The binder in this example, an antibody Fv, covers a patch of strands and loops on a cold-shock protein from Hyphomicrobiales. Valine and isoleucine side chains give the patch a hydrophobic centre, and charged residues line its rim.

Target sequence: MCKGTVKHYDGRKGVGIVIPDNGGKDLIIDIKALDRAGLGSPAIGQTLEFDVETDRHGREFAVSLRLT

Starting Fv: VH: QVQLPESGPRLVKPSETLSLTCSVSGESISNREAYWTWIRQHPGKGLEWIGNIDSSGSTNYSPSLKTRLTISIDTSKNQFYLRLNSATAADTAVYYCARLHVERYGDVTYISYIGVWGQGTTVTVSS VL: DIVMTQSPLSLPVTPGEPASISCRSSQSYLGGNEDLSLDWYLQKPGQSPQLLIYLISILDSGVPDRFSGSGSGTYFTLKISRVEAEDVGVYYCMQEIDDIYTFGQGTKVEIK

Modelled complex:
């Protein structure tokens, strides 16, 4: 379980970037993860809890999004 | 390991059609997350996106080339093609085929990047 | 319609020192939304381009963490914290808007 801060969010495309609190690499938030969590568009600077998943292309995503 | 060799004539006469083939190997061209893409690089200049096609035949074209441009796909041969009509000296360039990774939600592309590039082939338009 | 303007066009560097390249988009307004479709590519001498960064700041797999991307709106930056000899080549930004892709003119990075 990780915490991080929303750095960017494109509400038109439903994609964003979160900075993990632990200083790791930036992670992708996509609209599918937001929909599964029942969340609307996050605000820049909002803190979230999440898990990190690696997809079949080796990319890391923030999933299982939760409000803090 | 995906490879994207380009092939076709290296010399094209002015006013004729520039035609290239990209042969996709190591992956099916029917990949639903791939937009099969043409990009060129002019001598002493930078990169220019030409256009792309998905496995259903849907295309996006550079507005500057759109009136002369046709991109097509043959899924049975695992190939896609570039045709640029009415060639001029300004079309002289190194031509790349590429795989643009695309993820869509509805009609919106929310992730895109070019992850695989061909080796490039030089086409000269000259008399 | 979009023009991507890179600066500088030529960047001589000393190994071990930082480097910074900027990219500015002529697209000035997205209705209050931020567009994240900004990539960075490196074309090493004699090679095809390769992806470094997409979505402004997401590193492609295998790209060293000395590379970083940042920016928002119309202004974006690629940084190399400590340049290595293997980092020479031409760097391009690329932006996607409504399925139209536009490259910057390139920044040539070379060892002094």

Every structure here is computed, and every statement about binding comes from a prediction of the interface, not from an experiment. HC and LC denote the binder's heavy and light chains, numbered sequentially along each chain.

At the start, CDR-H3 reaches from target Lys13 across Val15 and Ile28 to Arg59. CDR-L1 meets the target's loop around Arg12 and Lys13, while CDR-L2 lies over its strands at Ile17 and Asp26 to Ile28. This design is the first to serve as the current lead, the best so far, on which each new design is built.

Carrying HC Tyr105Thr, HC Tyr113Arg and LC Ser37Tyr, the binder is predicted to bind far worse than the current lead. No reliable pose emerges, so we can only reason from the old contacts. HC Tyr105 lies against target Ile31 and Lys32 and hydrogen-bonds to target Asp35, a reach threonine lacks. HC Tyr113 and LC Ser37 hydrogen-bond to target Arg59 and Lys13, respectively, so the new arginine may face a like charge and the new tyrosine may be crowded.

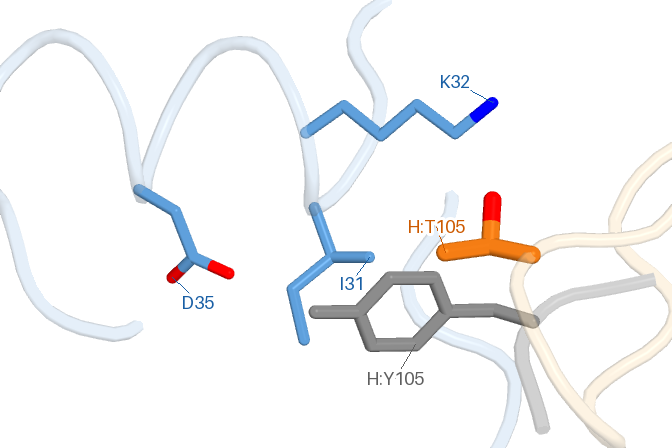
HC Tyr105Thr beside target Ile31, Lys32 and Asp35, with the old side chain gray, the new one orange and target residues blue. These views use one predicted model apiece and draw its polar contacts as dashes; the text goes by what most predictions agree on, which may be fewer bonds.

The variant with HC Thr109Ser, LC Ser37Asp and LC Leu55Gly is expected to lose much of its affinity. Again the pose is uncertain. HC Thr109 only grazes target Lys13, but LC Leu55 covers target Val15 and Ile28, which glycine cannot do. Aspartate might seem a good partner for Lys13, yet its own effect is hidden among the three mutations.

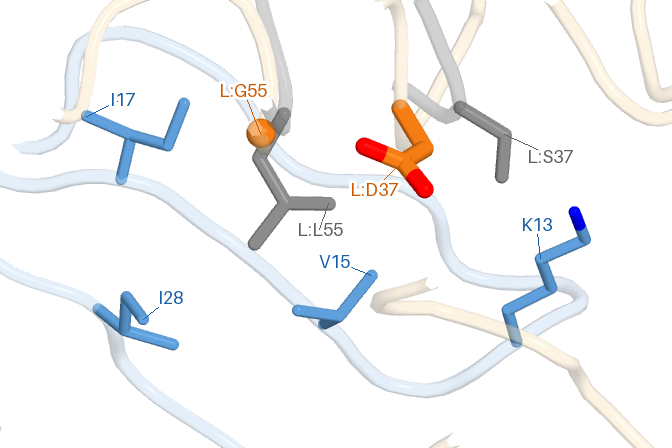
LC Leu55Gly and LC Ser37Asp laid onto the earlier pose, with target Lys13, Val15, Ile17 and Ile28.

In the calculations, HC His101Glu, LC Glu34Lys and LC Asp35Arg together appear to compromise binding severely. The complex cannot be placed with confidence. The original residues bond to target Arg59, His8 and the Arg12–Lys13 pair, respectively. Turning two acids into bases beside that positive pair plausibly creates repulsion.

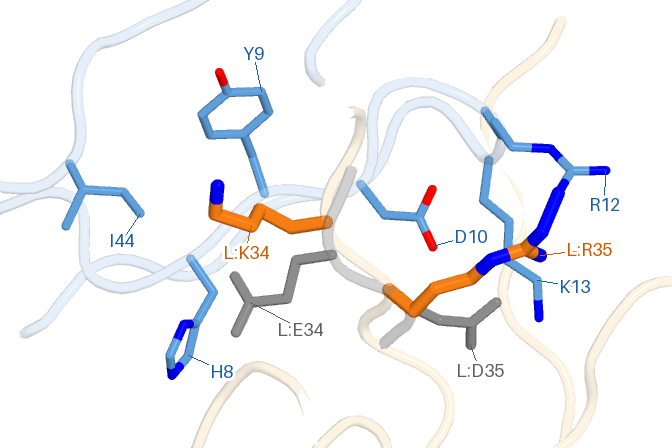
LC Asp35Arg and LC Glu34Lys near target His8, Asp10, Arg12 and Lys13.

Relative to the current lead, the combination of HC Tyr110Ser, LC Asp35Leu and LC Leu59Val strengthens the predicted association. HC Tyr110 rests on target Lys13, Val15 and Asp30, whereas serine hydrogen-bonds to the Lys13 backbone, and HC Tyr105 now settles against target Lys13 and Gly14. LC Leu35 gives up both the salt bridges and an awkward proximity to target Asp10, while LC Val59 brushes target Lys25. The smaller serine may let CDR-H3 fit more closely, though no mutation is isolated. All three are carried forward.

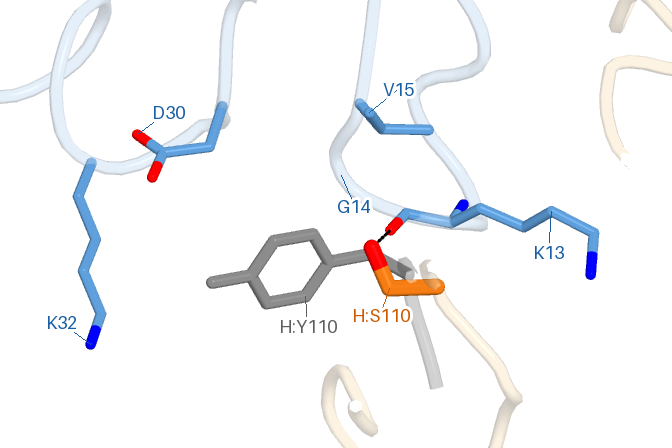
HC Tyr110Ser with target Lys13, Gly14, Val15 and Asp30.

Computationally, the binder carrying HC Thr109Trp compares unfavorably with the current lead. The backbone hydrogen bond from HC Thr109 to target Lys13 disappears, as does the one from HC Ser110. Tryptophan hardly reaches the lysine, so its bulk probably disturbs the loop without adding useful packing.

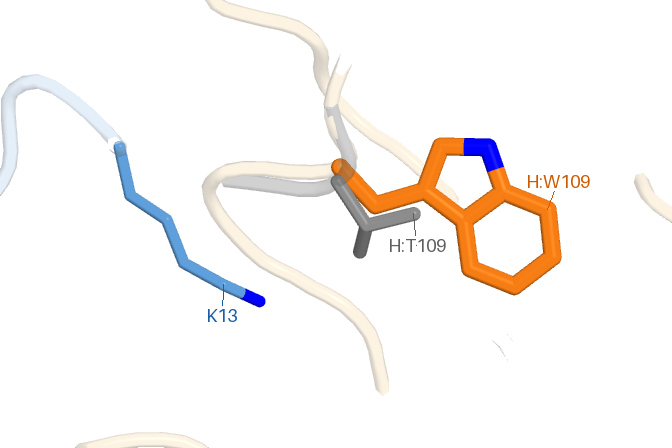
HC Thr109Trp beside target Lys13.

After HC Ser110Arg, predicted binding is essentially unchanged. Arginine trades the hydrogen bond to the target's Lys13 backbone for packing on that residue and a salt bridge to target Asp30. The trade seems even, perhaps because an exposed ion pair must compete with water. Serine stays.

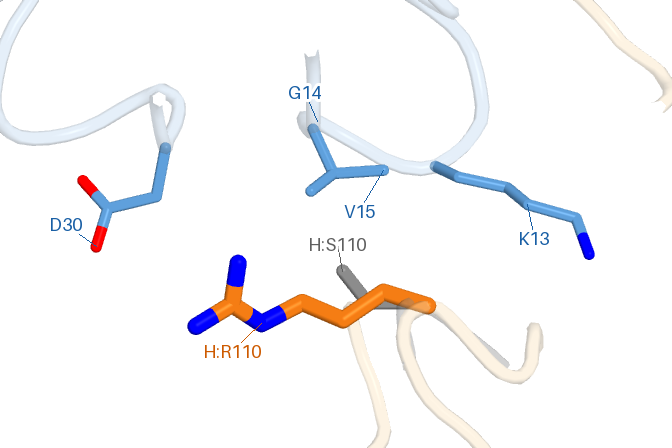
HC Ser110Arg with target Lys13, Val15 and Asp30.

Carrying LC Asn33Asp, LC Leu35Asp and LC Val59Leu, the binder is predicted to bind better than the current lead. Two of these mutations restore starting residues: LC Asp35 regains its salt bridge to target Lys13, and LC Leu59 sits against target Lys25. LC Asp33 replaces a packing contact with target Asp10 by a like-charge approach, which hardly explains a gain. Added hydrophobic contact may matter more, as HC Ile111 picks up target Val15 and LC Leu36 picks up target Ile17. This design becomes the current lead.

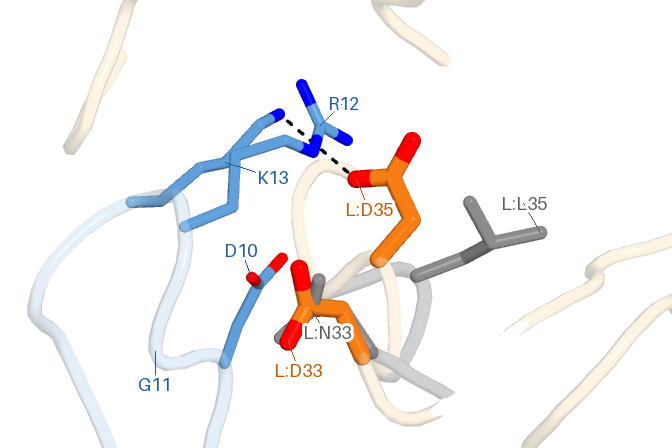
LC Asn33Asp and LC Leu35Asp beside target Asp10, Gly11, Arg12 and Lys13.

The variant with LC Tyr29Trp, LC Ser57Arg and LC Ile58Ala is expected to suffer a large drop in affinity. LC Trp29 makes no lasting contact, but LC Arg57 turns a hydrogen bond to target Asp26 into a salt bridge and reaches target Lys7, His8 and Ile17. LC Ala58, meanwhile, loses everything isoleucine touches: target Ile17, Asp26, Leu27 and Ile28. New rim contacts apparently cannot make up for an uncovered hydrophobic centre.

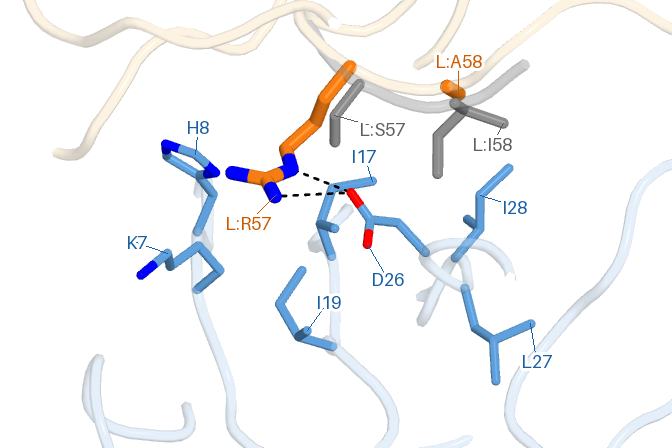
LC Ser57Arg and LC Ile58Ala with target Lys7, His8, Ile17, Asp26 and Ile28.

In the model, LC Ser37Met appears to compromise binding. Methionine lies against target Lys13 but cannot replace the serine hydroxyl's hydrogen bond. The bonds from HC Ser110 and LC Asp35 to that lysine go too, suggesting that a larger side chain upsets the polar arrangement around it.

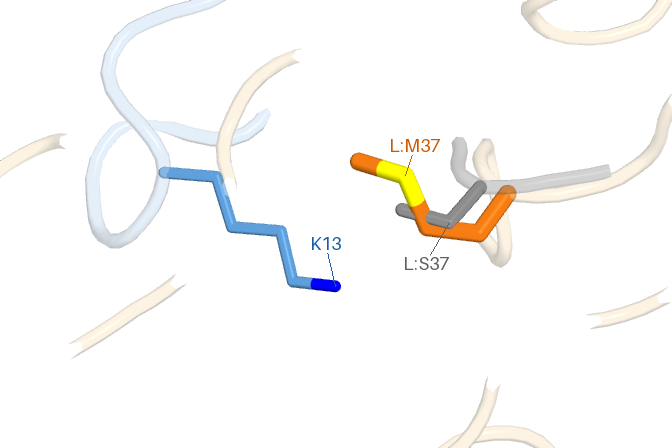
LC Ser37Met beside target Lys13.

Relative to the current lead, HC Ile111Leu weakens the predicted association. Isoleucine sits on target Val15, while leucine leaves it and only skims target Arg59. These side chains are isomers, so the position of the branch probably matters as well as hydrophobicity.

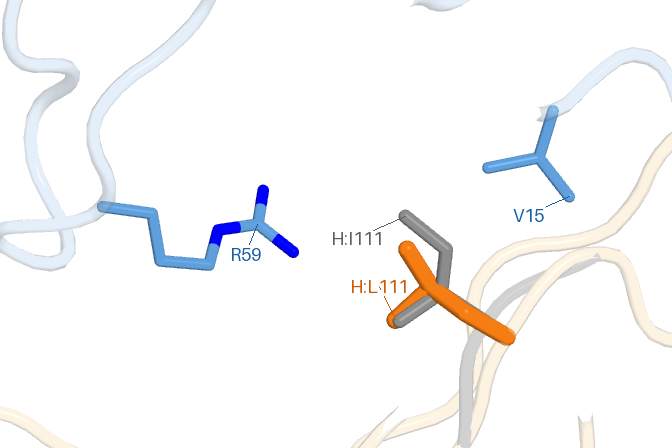
HC Ile111Leu with target Val15 and Arg59.

Computationally, the binder carrying HC Ser110Val, LC Asp35Leu and LC Ser57Trp compares very unfavorably with the current lead. It has no dependable pose. Three polar residues that bond to target Lys13 or Asp26 become hydrophobic at once. LC Leu35 has already appeared in an improved design, so suspicion falls more on the other two mutations or on the combination.

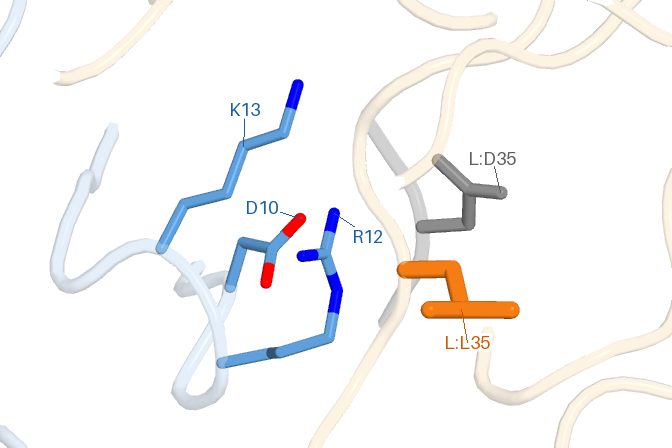
LC Asp35Leu near target Asp10, Arg12 and Lys13.

After HC Glu103Asp, predicted binding improves. The salt bridge to target Arg59 persists with a side chain one methylene shorter. HC His101 gains a hydrogen bond to the same arginine, HC Ile111 gains target Ile28, and LC Asp33 no longer sits close to target Asp10, although LC Glu34 loses target His8. The shorter acid may draw CDR-H3 into a snugger fit. This mutation joins the current lead.

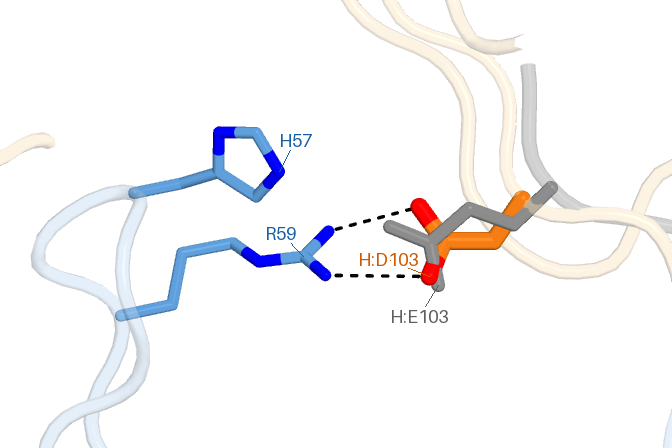
HC Glu103Asp with target His57 and Arg59.

Carrying HC Ser110Asp, the binder is predicted to bind worse than the current lead. Aspartate rests against target Lys13, as serine now does, but forms no salt bridge, and HC Tyr105 loses its hold on target Arg12, Lys13 and Gly14. Since arginine is tolerated here and can reach target Asp30, a negative charge may be unwelcome, though the contacts show no direct repulsion.

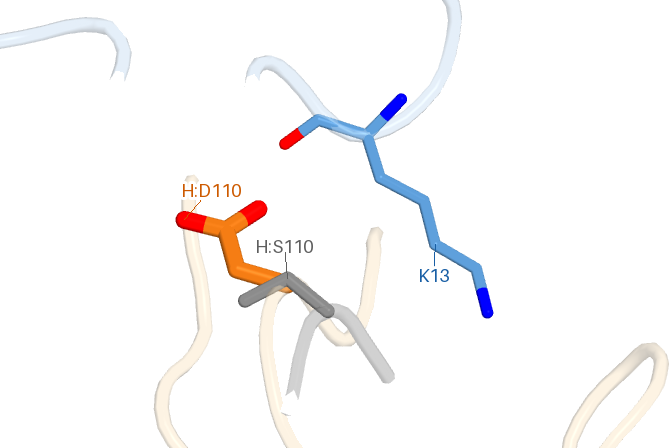
HC Ser110Asp beside target Lys13.

The LC Asp35Asn variant is expected to keep roughly the affinity of the current lead. The amide removes both the salt bridge to target Lys13 and the like charge near target Asp10, leaving only faint contact with either. Attraction and repulsion may nearly cancel here. Aspartate is retained.

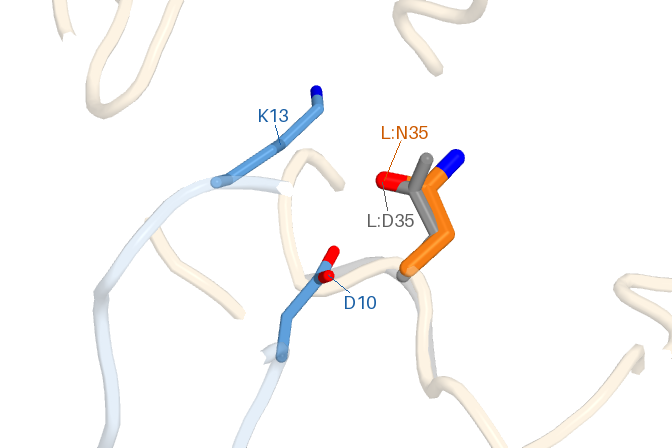
LC Asp35Asn with target Asp10 and Lys13.

In the calculations, HC Tyr105Gly, HC Ile111Tyr and LC Ser37Ala together appear to compromise binding greatly. HC Gly105 gives up the ring's packing on target Arg12 through Gly14 and scarcely meets target Ile31. HC Tyr111 keeps target Ile28 but loses Val15, and LC Ala37 lacks the hydroxyl that bonds to target Lys13. Any of these could contribute, and a new salt bridge from LC Asp60 to target Arg59 does not compensate.

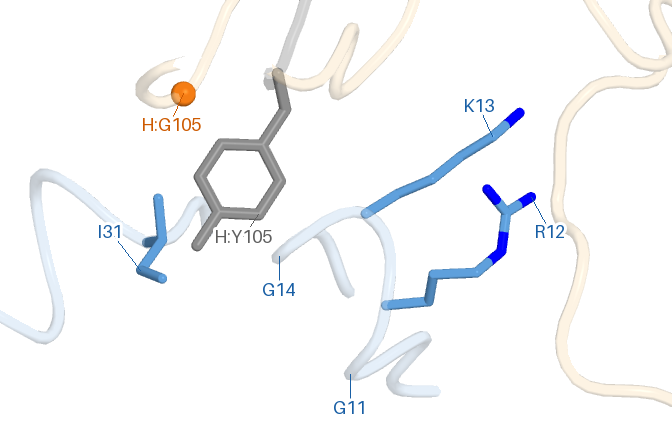
HC Tyr105Gly with target Arg12, Lys13, Gly14 and Ile31.

Relative to the current lead, the combination of HC Asp103Glu, HC Ser110Phe and HC Ile111Val sharply weakens the predicted association. No trustworthy pose is available to explain it. The first mutation undoes an earlier gain at target Arg59, the second brings bulk to target Lys13, and the third shortens the side chain covering target Val15 and Ile28. Bulk alone is a doubtful explanation, since HC position 110 has accommodated tyrosine and arginine.

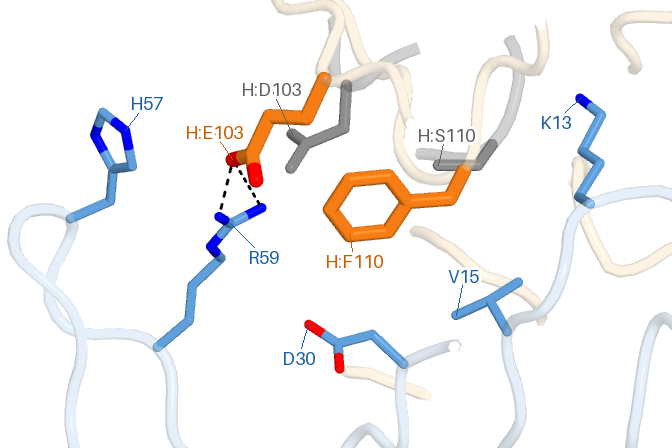
HC Ser110Phe and HC Asp103Glu with target Lys13, Val15, Asp30 and Arg59.

Computationally, the binder carrying LC Asp35Ser performs comparably to the current lead. Serine makes no persistent contact with the target, so the Lys13 salt bridge again looks dispensable when the repulsion from target Asp10 goes with it. The current lead stands.

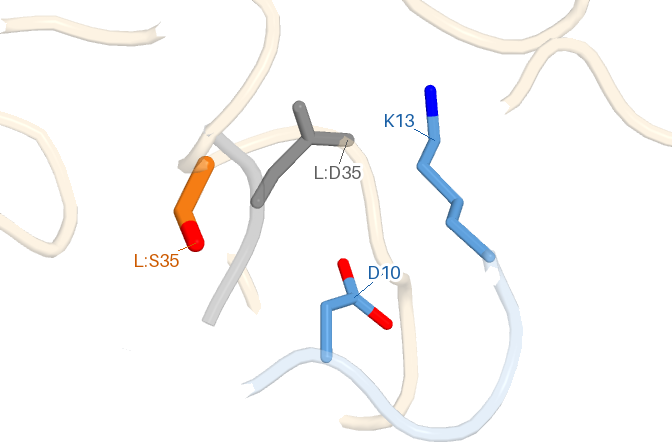
LC Asp35Ser near target Asp10 and Lys13.

After LC Asp35Asn, LC Ser37Phe and LC Tyr54Asp, predicted binding is greatly reduced. The asparagine is neutral on its own, which points to the other two. LC Phe37 exchanges the hydrogen bond to target Lys13 for packing on Lys13 and Val15. Framework residue LC Tyr54 lies across target Ile28 and Arg59, whereas aspartate only grazes the arginine and forms no salt bridge. An opposite charge seems a poor substitute for that aromatic surface.

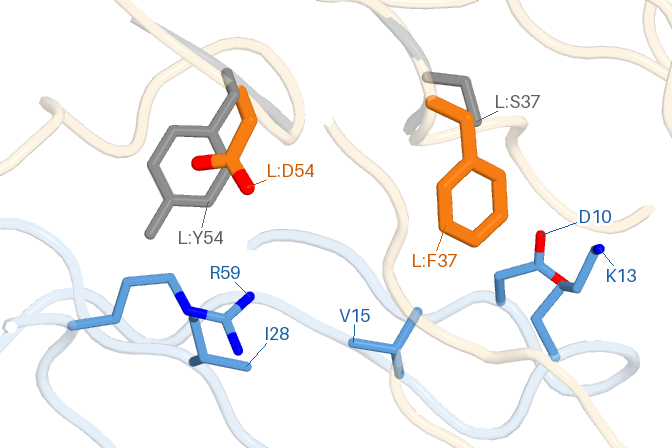
LC Ser37Phe and LC Tyr54Asp with target Lys13, Val15, Ile28 and Arg59.

The best design overall is the one produced by HC Glu103Asp, which also retains HC Tyr110Ser and LC Asn33Asp. It is predicted to bind far better than the starting Fv, and its interface is modelled with confidence.

Final Fv: VH: QVQLPESGPRLVKPSETLSLTCSVSGESISNREAYWTWIRQHPGKGLEWIGNIDSSGSTNYSPSLKTRLTISIDTSKNQFYLRLNSATAADTAVYYCARLHVDRYGDVTSISYIGVWGQGTTVTVSS VL: DIVMTQSPLSLPVTPGEPASISCRSSQSYLGGDEDLSLDWYLQKPGQSPQLLIYLISILDSGVPDRFSGSGSGTYFTLKISRVEAEDVGVYYCMQEIDDIYTFGQGTKVEIK

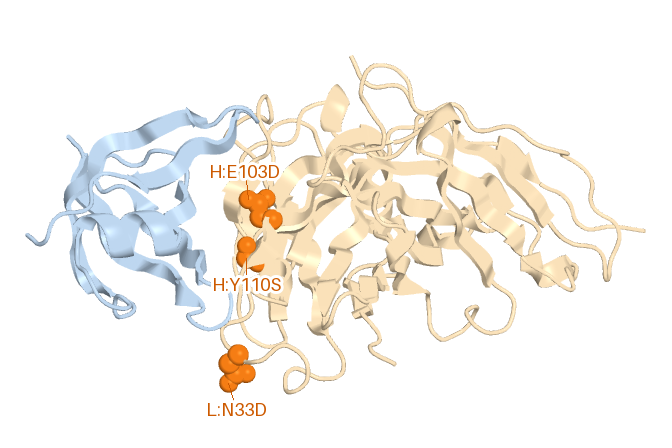
The final complex, with the target pale blue, the binder pale orange and side chains that differ from the start shown as orange spheres.

The predictions favor a binder that covers the target's Val15, Ile17 and Ile28 with well-fitted hydrophobic side chains: HC Ile111 and LC Leu36, Tyr54, Leu55 and Ile58. Around target Lys13, they favor a small hydroxyl at LC 37, threonine over tryptophan at HC 109, serine or arginine over aspartate at HC 110, and the ring of HC Tyr105. At target Arg59, they favor the short acid HC Asp103, supported by HC His101 and Tyr113. LC 35 is permissive, accepting aspartate, asparagine or serine.

The evidence is firmest where single mutations were tested, at HC 103, 109, 110 and 111 and LC 35 and 37, while the other preferences rest on contacts and grouped mutations. The modelled outcomes argue against shrinking or reshaping the central hydrophobic residues, crowding the binder's LC 37 and HC 109 beside target Lys13, and giving up close packing for a salt bridge on the rim.